# Design review: a nanobody against a Lactiplantibacillus DUF3841 protein

The target is a DUF3841 domain-containing protein from Lactiplantibacillus, possibly a single domain of it. Its site combines helices, strands and loops, with aromatic and aliphatic side chains lying beside acidic ones.

Target sequence: MLLETYQHRSFIKQSGNILTTLRSRETPFEIGWNTEIRAYEWLRQQYQQHRVRLNRQHALIWAWPQSTISYPIVPHTDRRVAIVHLWLDVPDELVLLMNFEAWTIPLIGARFMEDDNIPIERDWEKLFDEAWLIQHEYAASDDWLDHQAVFPYVDRAWIKRIKYLRGYR

Starting nanobody: EVQLVESGGGLVQAGGSLRLSCAASGFLVRDAFMGWYRQAPGKQRVVVASIFRAGGTAYPDSVKGRFTISRDNAKNTVYLQMNSLKPEDTAVYYCAKTTPGYPYNIHWGQGTQVTVSS

This is the structural model for those sequences.
């Protein structure tokens, strides 16, 4: 699967063929999402149910089939962040896709369904039910630009192109 | 250029209502993932409503049933109807456009002050 991701430059500087991120460096996606820590832990459980077991020390890597963002907002106090833009061909069996907009429901601690008798983590499983999401207006269609991907690591053999970026002002 | 201009804020008594407007330019609101956010003094900016490109909506529990996001595609405008307002709803309210990426890229408006008195 052809994907693009932006990573800190230290990511590509790791030794060996397998590139990972640490869970201790994992941060909520952004200011303004009222980030639900439970949503990220839930997603790791979903990944393992749908794909493979995760190393407990490693975070999921986020990527997009096509990035429309030329440079991400700086998530740290530094005004300049050393970034790499990676073009990847990741094995399909390692990739879990989700609708980018629908991911907002878990992120803000909301529900897809109006049934308080369903545990919220079971409600969030609608994220992986594309037909249901389309029927309930959480997804327009199988628009490829609506999807985002998670997977456990990058093999250097999957890197098709690297662009080194100066920190964004 | 993406521009978002909020209006409709003001002072209102608890239990009252306000309607916020967000006039958008540089893109079509029907093609965008839009939201309303608020920031109380000394707190993080947090989402209070989202409207999906397909038309679905999402709300955190703190405002669900009281706030309604909507859009008028002909006017290229997004609205936030706020009912049963409480003093804890006092904040600057921002309209936003969100696009995919890491982190998600959010285009903000200037904000409009909402003050709810007891």
């Amino acid at each position: 699967m052809l994907l693009e991701t932006y990573q800190h430059r230290s990511f590509i500087k790791q030794s060996g063929n397998i590139l990972t991120t640490l869970r201790s460096r994992e941060t909520p996606f952004e200011i303004g999402w009222n980030t639900e820590i439970r949503a990220y832990e839930w997603l790791r459980q979903q990944y393992q149910q749908h794909r493979v077991r995760l190393n407990r020390q490693h975070a999921l890597i986020w990527a997009w089939p096509q990035s429309t963002i030329s440079y991400p907002i700086v998530p740290h106090t530094d005004r300049r962040v050393a970034i790499v833009h990676l073009w990847l061909d990741v094995p399909d069996e390692l990739v879990l896709l989700m609708n980018f907009e629908a991911w907002t429901i878990p992120l803000i601690g909301a529900r897809f369904m109006e049934d308080d008798n369903i545990p919220i983590e079971r409600d969030w499983e609608k994220l992986f039910d594309e037909a249901w999401l389309i029927q309930h207006e959480y997804a327009a269609s199988d628009d490829w630009l609506d999807h985002q991907a998670v997977f456990p690591y990058v093999d250097r053999a999957w890197i098709k192109r690297i662009k080194y970026l100066r920190g964004y002002r | 250029e993406v521009q978002l201009v909020e209006s409709g804020g003001g002072l209102v008594q608890a239990g009252g209502s306000l309607r916020l407007s967000c006039a958008a330019s540089g893109f079509l609101v029907r093609d965008a993932f839009m939201g309303w956010y608020r920031q109380a003094p000394g707190k993080q900016r947090v989402v209070v409503a989202s409207i999906f490109r397909a038309g679905g909506t999402a709300y955190p529990d703190s405002v669900k049933g009281r706030f309604t996001i909507s859009r008028d595609n002909a006017k290229n405008t997004v609205y936030l109807q706020m009912n049963s307002l409480k003093p804890e709803d006092t904040a600057v309210y921002y309209c936003a456009k969100t696009t995919p990426g890491y982190p998600y890229n959010i285009h903000w408006g200037q904000g409009t002050q909402v003050t709810v008195s007891s």

All structures and binding effects here come from computation rather than measurement. Numbering is sequential along each chain and follows no antibody scheme.

Initially, binder F33 in CDR1 and F52 in CDR2 lie against the target helix around E101, and binder R53 forms salt bridges with target E101, D143 and D146. CDR3 meets target F29, E30, W64 and F100, while the framework reaches target N34, I108 and E114.

## CDR2 and the flanks of CDR3

The first variant, F52W+A54H+G55N in CDR2, is predicted to diminish binding relative to the start. Binder F52 rests on target E101, A102, I105 and Y138, whereas W52 meets F100 and E101 in a shifted pose. Binder H54 and N55 find no steady partner, and backbone hydrogen bonds to target E101 and E137 disappear. The larger side chains may crowd the loop, though none can be blamed individually. The starting design stays.

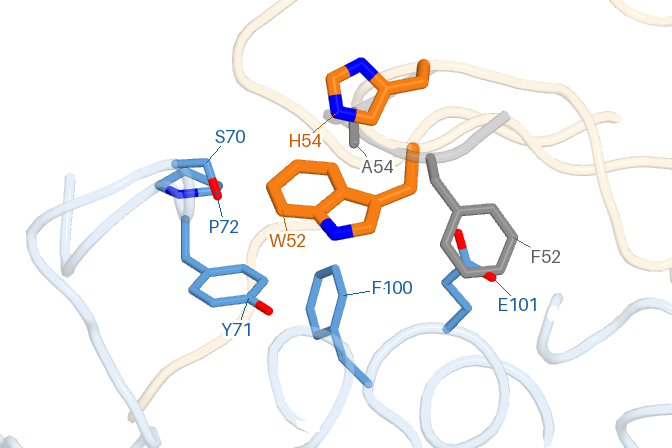
F52W+A54H near target F100 and E101, with the old binder laid onto the new pose, old side chains in gray, new ones in orange and target residues in blue. In every panel, a dashed line is a polar contact in that particular model; the text follows the consensus of the predictions, so the two can differ.

With Y59L+T99G+I106L, predicted binding is improved, and this becomes the best design so far. Binder position 59 in CDR2 and positions 99 and 106 in CDR3 only graze the target, before and after. Elsewhere, binder Y104 gains packing on target W64 and I69, while binder Y102 leaves W64. The benefit may be indirect, perhaps through glycine letting CDR3 rearrange, but the substitutions are not separated.

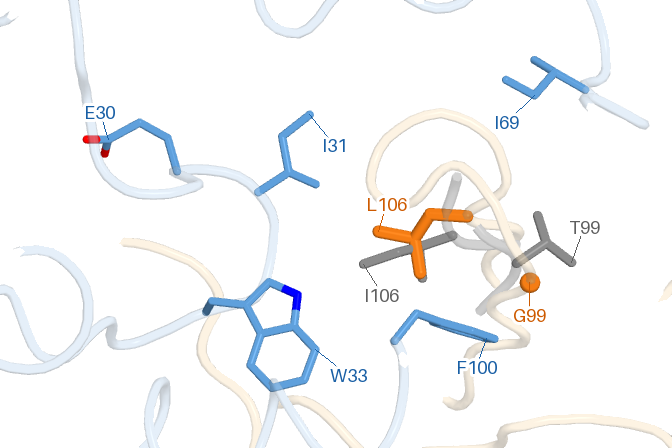
T99G+I106L with target I31, I69 and F100.

## The helix around target E101

F52Y+Y102W is predicted to diminish binding greatly and is set aside. Binder Y52 keeps most of the phenylalanine's packing and hydrogen-bonds to target T104, but loses A102. In CDR3, Y102 hydrogen-bonds to target W33 and the backbone of I31. Tryptophan, which lacks the hydroxyl, gives up those bonds and lies against target F100. Either change could be costly.

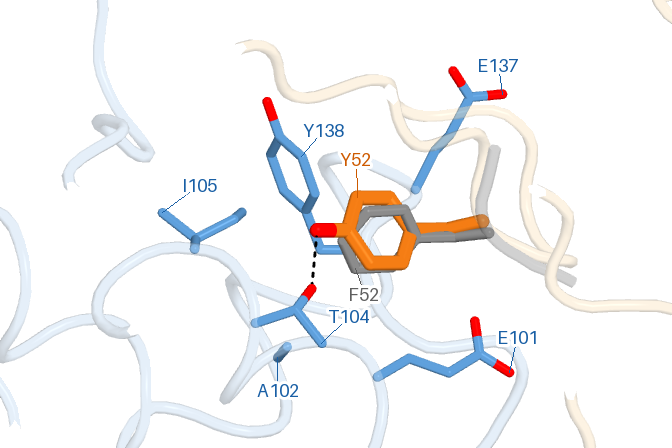
F52Y among target E101, A102, T104, I105 and Y138.

Under R53N, the modelled interface deteriorates, so arginine stays. Both residues make a backbone hydrogen bond to target E101, but the short, neutral asparagine loses the packing on E101 and the salt bridges to E101 and D146. A long, positive side chain appears useful beside these acids, at least in this version of the binder.

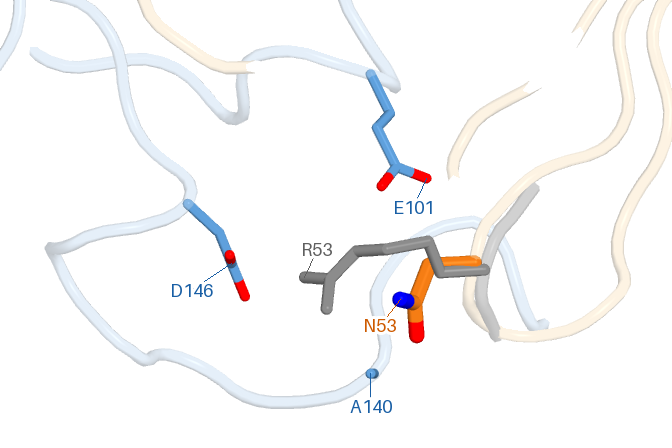
R53N beside target E101, A140 and D146.

Predicted binding is sharply reduced by F33N+L59F, and neither is kept. Binder F33 covers target F100, E101 and T104, whereas N33 reaches only E101, albeit with a hydrogen bond. Binder position 59 remains peripheral, and the salt bridge from binder K64 to target E114 is lost. Removing the ring from the helix is the likelier cause, although it is not tested alone.

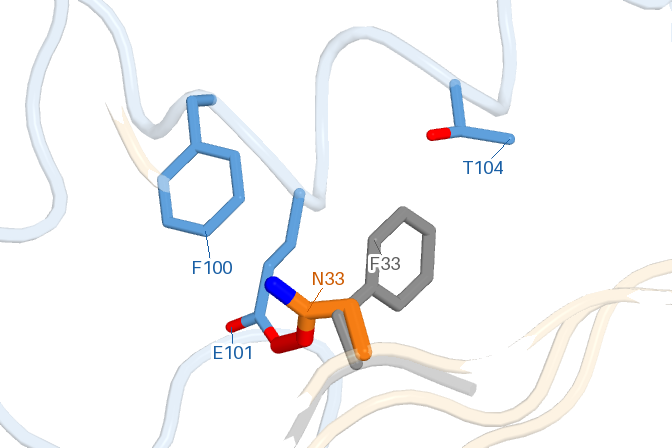
F33N with target F100, E101 and T104.

F52Y on its own is predicted to diminish binding, so phenylalanine remains. The tyrosine again exchanges packing on target A102 for a hydrogen bond to T104, and binder Y104 comes off target W64 and I69. The new bond may not repay the cost of placing a hydroxyl in largely nonpolar surroundings. The milder loss than with F52Y+Y102W suggests that Y102W adds a penalty in that pair.

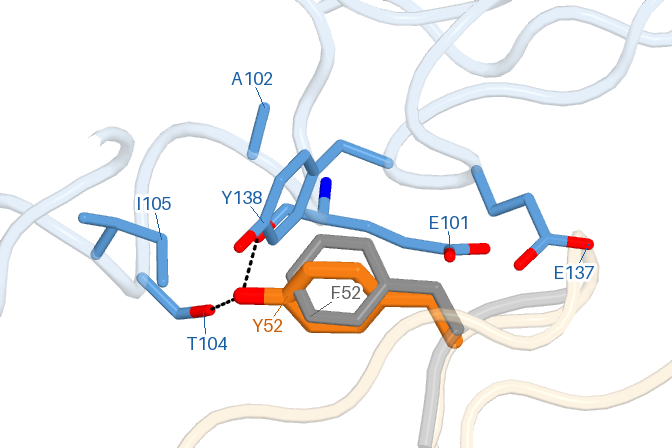
F52Y alone, with target A102, T104, I105 and Y138.

## CDR3 packing and the loop around target Y138

With G99T+Y104V in CDR3, the modelled interface deteriorates severely, and the pair is dropped. Binder Y104 spans target W64, I69 and I73, while the much smaller valine only brushes F29, and the pose moves. Binder position 99 has little contact either way. Lost aromatic packing and a less flexible loop could both contribute.

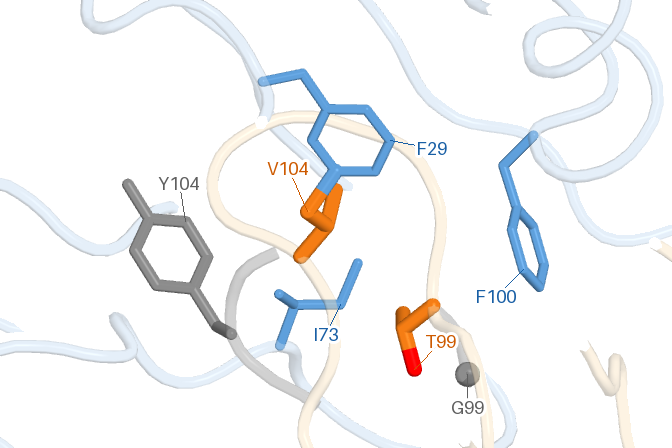
G99T+Y104V near target F29, I73 and F100, with the old binder laid onto the new pose.

F52H is predicted to diminish binding steeply and is not adopted. Of the phenylalanine's target partners, E101, A102, I105 and Y138, histidine retains only Y138. The binder shifts, losing its salt bridge to target E114 and CDR3 packing on target F29 and I69. A smaller, polar ring seems poorly suited to filling the space between helix and loop.

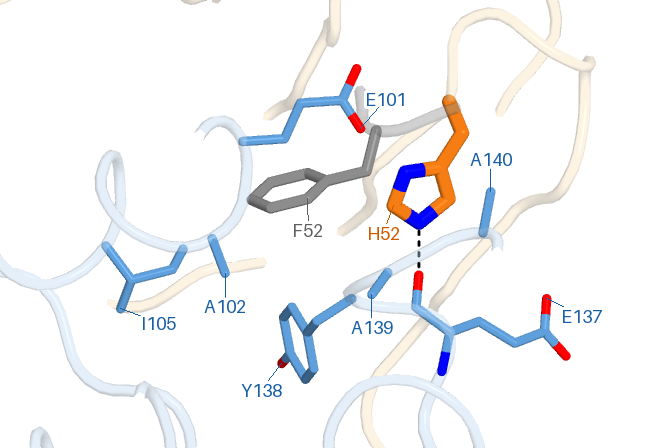
F52H among target E101, A102, I105 and Y138.

G56A in CDR2 is predicted to boost binding and joins the best design so far. The backbone-to-backbone hydrogen bond with target E137 survives, and the added methyl group settles against E137 and Y138. Alanine probably fills a small gap, and it may also steady the loop by restricting its backbone.

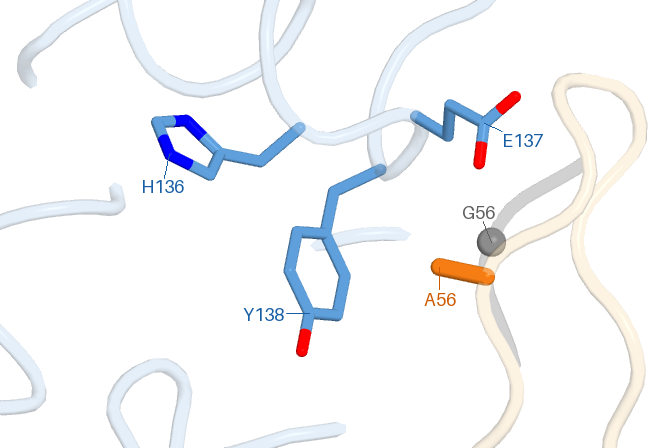
G56A beside target H136, E137 and Y138.

For A56G+Y104V, predicted binding is reduced, and both are discarded. Glycine keeps the hydrogen bond but gives up the packing on target E137 and Y138. In the current model, binder Y104 only skims target I73, and valine actually packs against it. Since G56A helps on its own, its reversal plausibly explains some of the loss, while the valine's share is unclear.

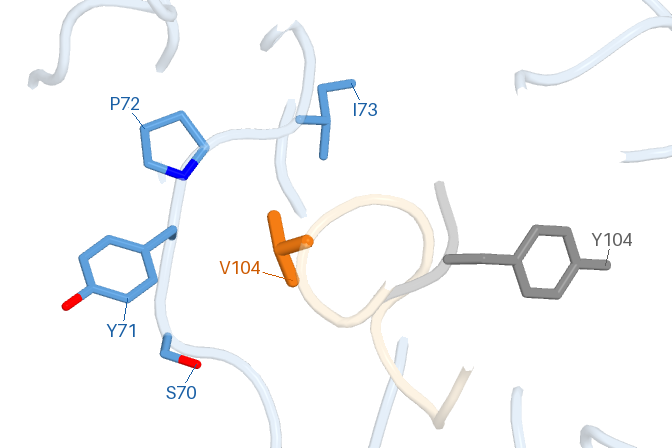
Y104V near target P72 and I73, with the old binder laid onto the new pose.

## The rim, the acidic patch and the aromatic cluster

The modelled interface improves with L59Y+T98I, and both are carried forward. Binder Y59, like the leucine, only grazes target I108 and A110. In CDR3, I98 brushes target F100, where threonine has no steady contact. The pose shifts, bringing binder V47 onto target I108, binder Y102 onto target W62, and binder Y104 into a hydrogen bond with the target's F100 backbone. Some framework packing on target G32, W33 and N34 is lost. The gain seems to come from this reseating and cannot be assigned to either substitution.

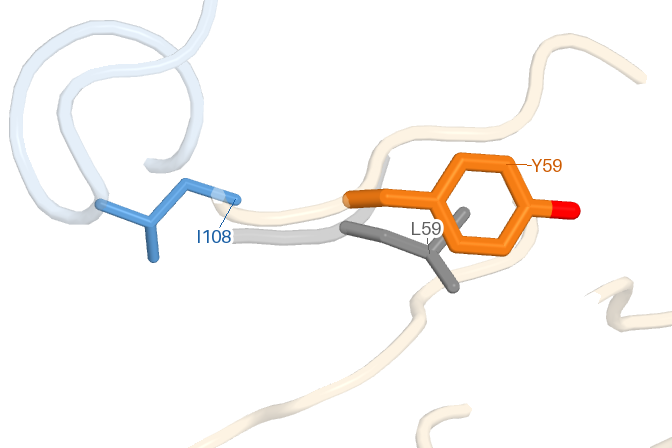
L59Y next to target I108.

R53N, applied to this new best design, leaves predicted binding essentially unchanged and is not retained. Asparagine again keeps the backbone hydrogen bond to target E101 and loses the salt bridges, along with packing on E101 and A140. This time binder V47 gains a backbone hydrogen bond to target G32 and trades I108 for W33. Those framework contacts may compensate, suggesting that the arginine's value depends on the rest of the interface.

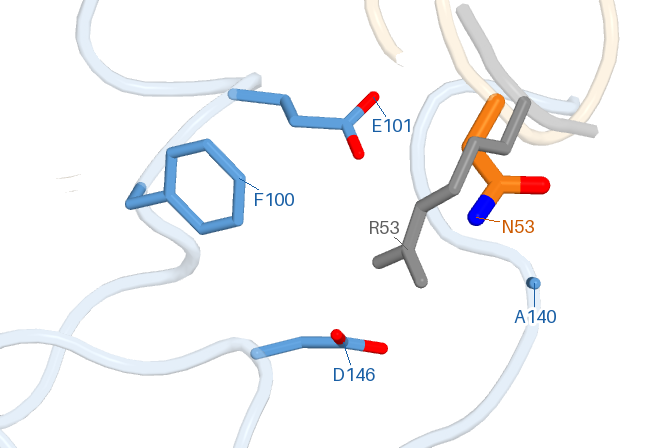
R53N with target F100, E101, A140 and D146.

P103A in CDR3 makes little difference to predicted binding, so proline stays. The proline hardly reaches target Y40, whereas alanine rests on F29. Binder Y104 gains a hydrogen bond to target Q148, but CDR3 packing on target W62 and L107 is lost. Gains and losses appear to cancel.

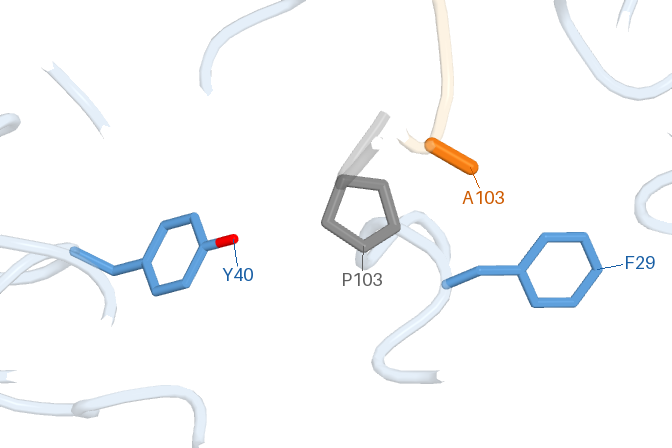
P103A near target F29 and Y40.

With F52L+Y102R, predicted binding is about level, and the best design so far stands. Leucine remains nonpolar and holds target E101 and Y138, though it loses I105. Binder R102 preserves the tyrosine's packing on target Y40, W62 and W64, adding F29 and a salt bridge to E26. Arginine's flat, charged end suits aromatic neighbors. Both substitutions may be tolerated, or one may offset the other.

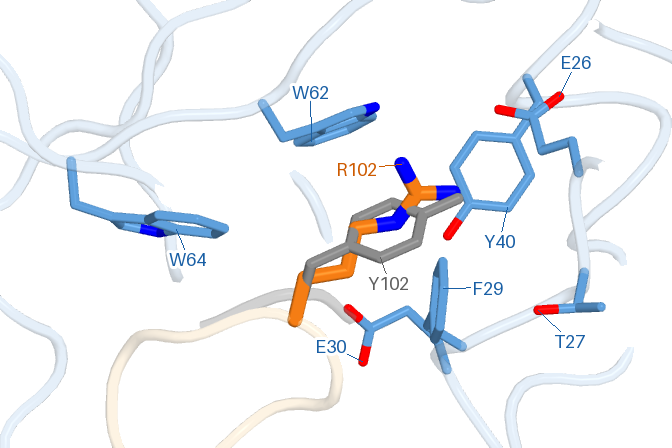
Y102R among target E26, F29, Y40, W62 and W64.

Predicted binding is effectively unchanged by R53K, which is not taken forward. Lysine retains the backbone hydrogen bond to target E101 and the salt bridge to D146, but loses the E101 salt bridge and the packing on E101 and A140. Binder A54 picks up target A139. The conserved positive charge seems an adequate substitute here.

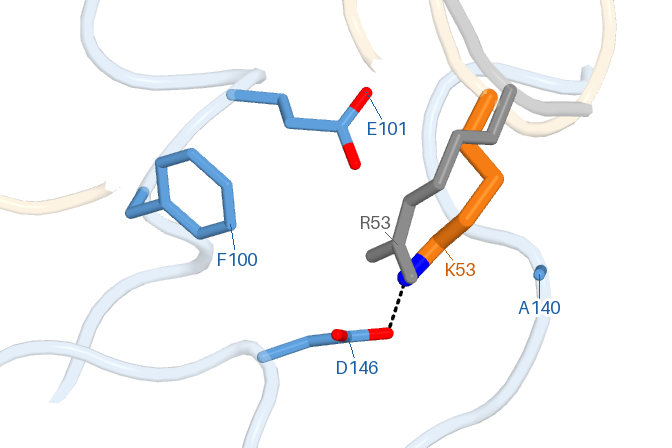
R53K beside target E101, A140 and D146.

F33M+R53Y+Y59A is predicted to diminish binding and is set aside. Binder M33 still meets target E101 and T104, and binder A59 remains at the rim. Binder Y53 keeps the backbone hydrogen bond and the packing on target A140 but forms no salt bridges. Because R53N loses those bridges without penalty in this same design, charge alone is an unlikely explanation, and the contacts do not identify the cause.

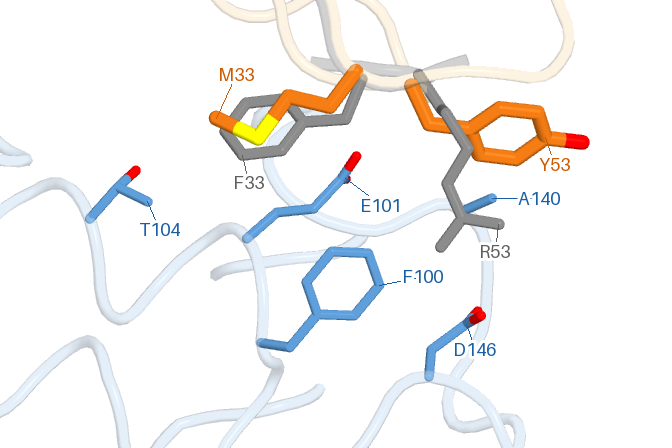
F33M+R53Y with target E101, T104, A140 and D146.

## The whole interface

The best design overall carries G56A+T98I+T99G+I106L, with position 59 back at its original tyrosine. Its predicted binding is greatly improved over the start, and its interface is modelled with confidence.

Final nanobody: EVQLVESGGGLVQAGGSLRLSCAASGFLVRDAFMGWYRQAPGKQRVVVASIFRAGATAYPDSVKGRFTISRDNAKNTVYLQMNSLKPEDTAVYYCAKIGPGYPYNLHWGQGTQVTVSS

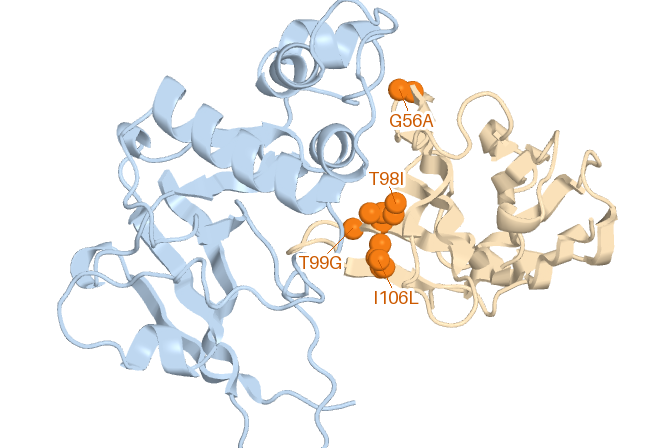
The final complex, with the target in pale blue, the binder in pale orange and side chains that differ from the start as orange spheres.

The predictions favor nonpolar cover over the target helix around E101, T104 and I105, supplied by binder F33 and F52. At position 52, tyrosine and especially histidine fare worse, while leucine is tolerated alongside Y102R. Both variants that replace F33 lose ground, though each carries other substitutions. A new hydrogen bond does not rescue either F52Y or the variant with F33N.

In CDR2, the models favor preserving the backbone hydrogen bonds to target E101 and E137, with alanine rather than glycine at binder position 56. Enlarging positions 52, 54 and 55 together is best avoided. Arginine is a sound default at 53, although lysine and asparagine match it in the final design.

In CDR3, the predictions favor Y102 against target Y40, W62 and W64, with arginine a possible alternative, and Y104 against target F100, W103, T104 and L107. Variants containing W102 or V104 fare worse, though neither is tested alone. Binder I98, G99 and L106 make little direct contact and arrive in combinations, so they are best kept together as probable support for the loop that presents these rings.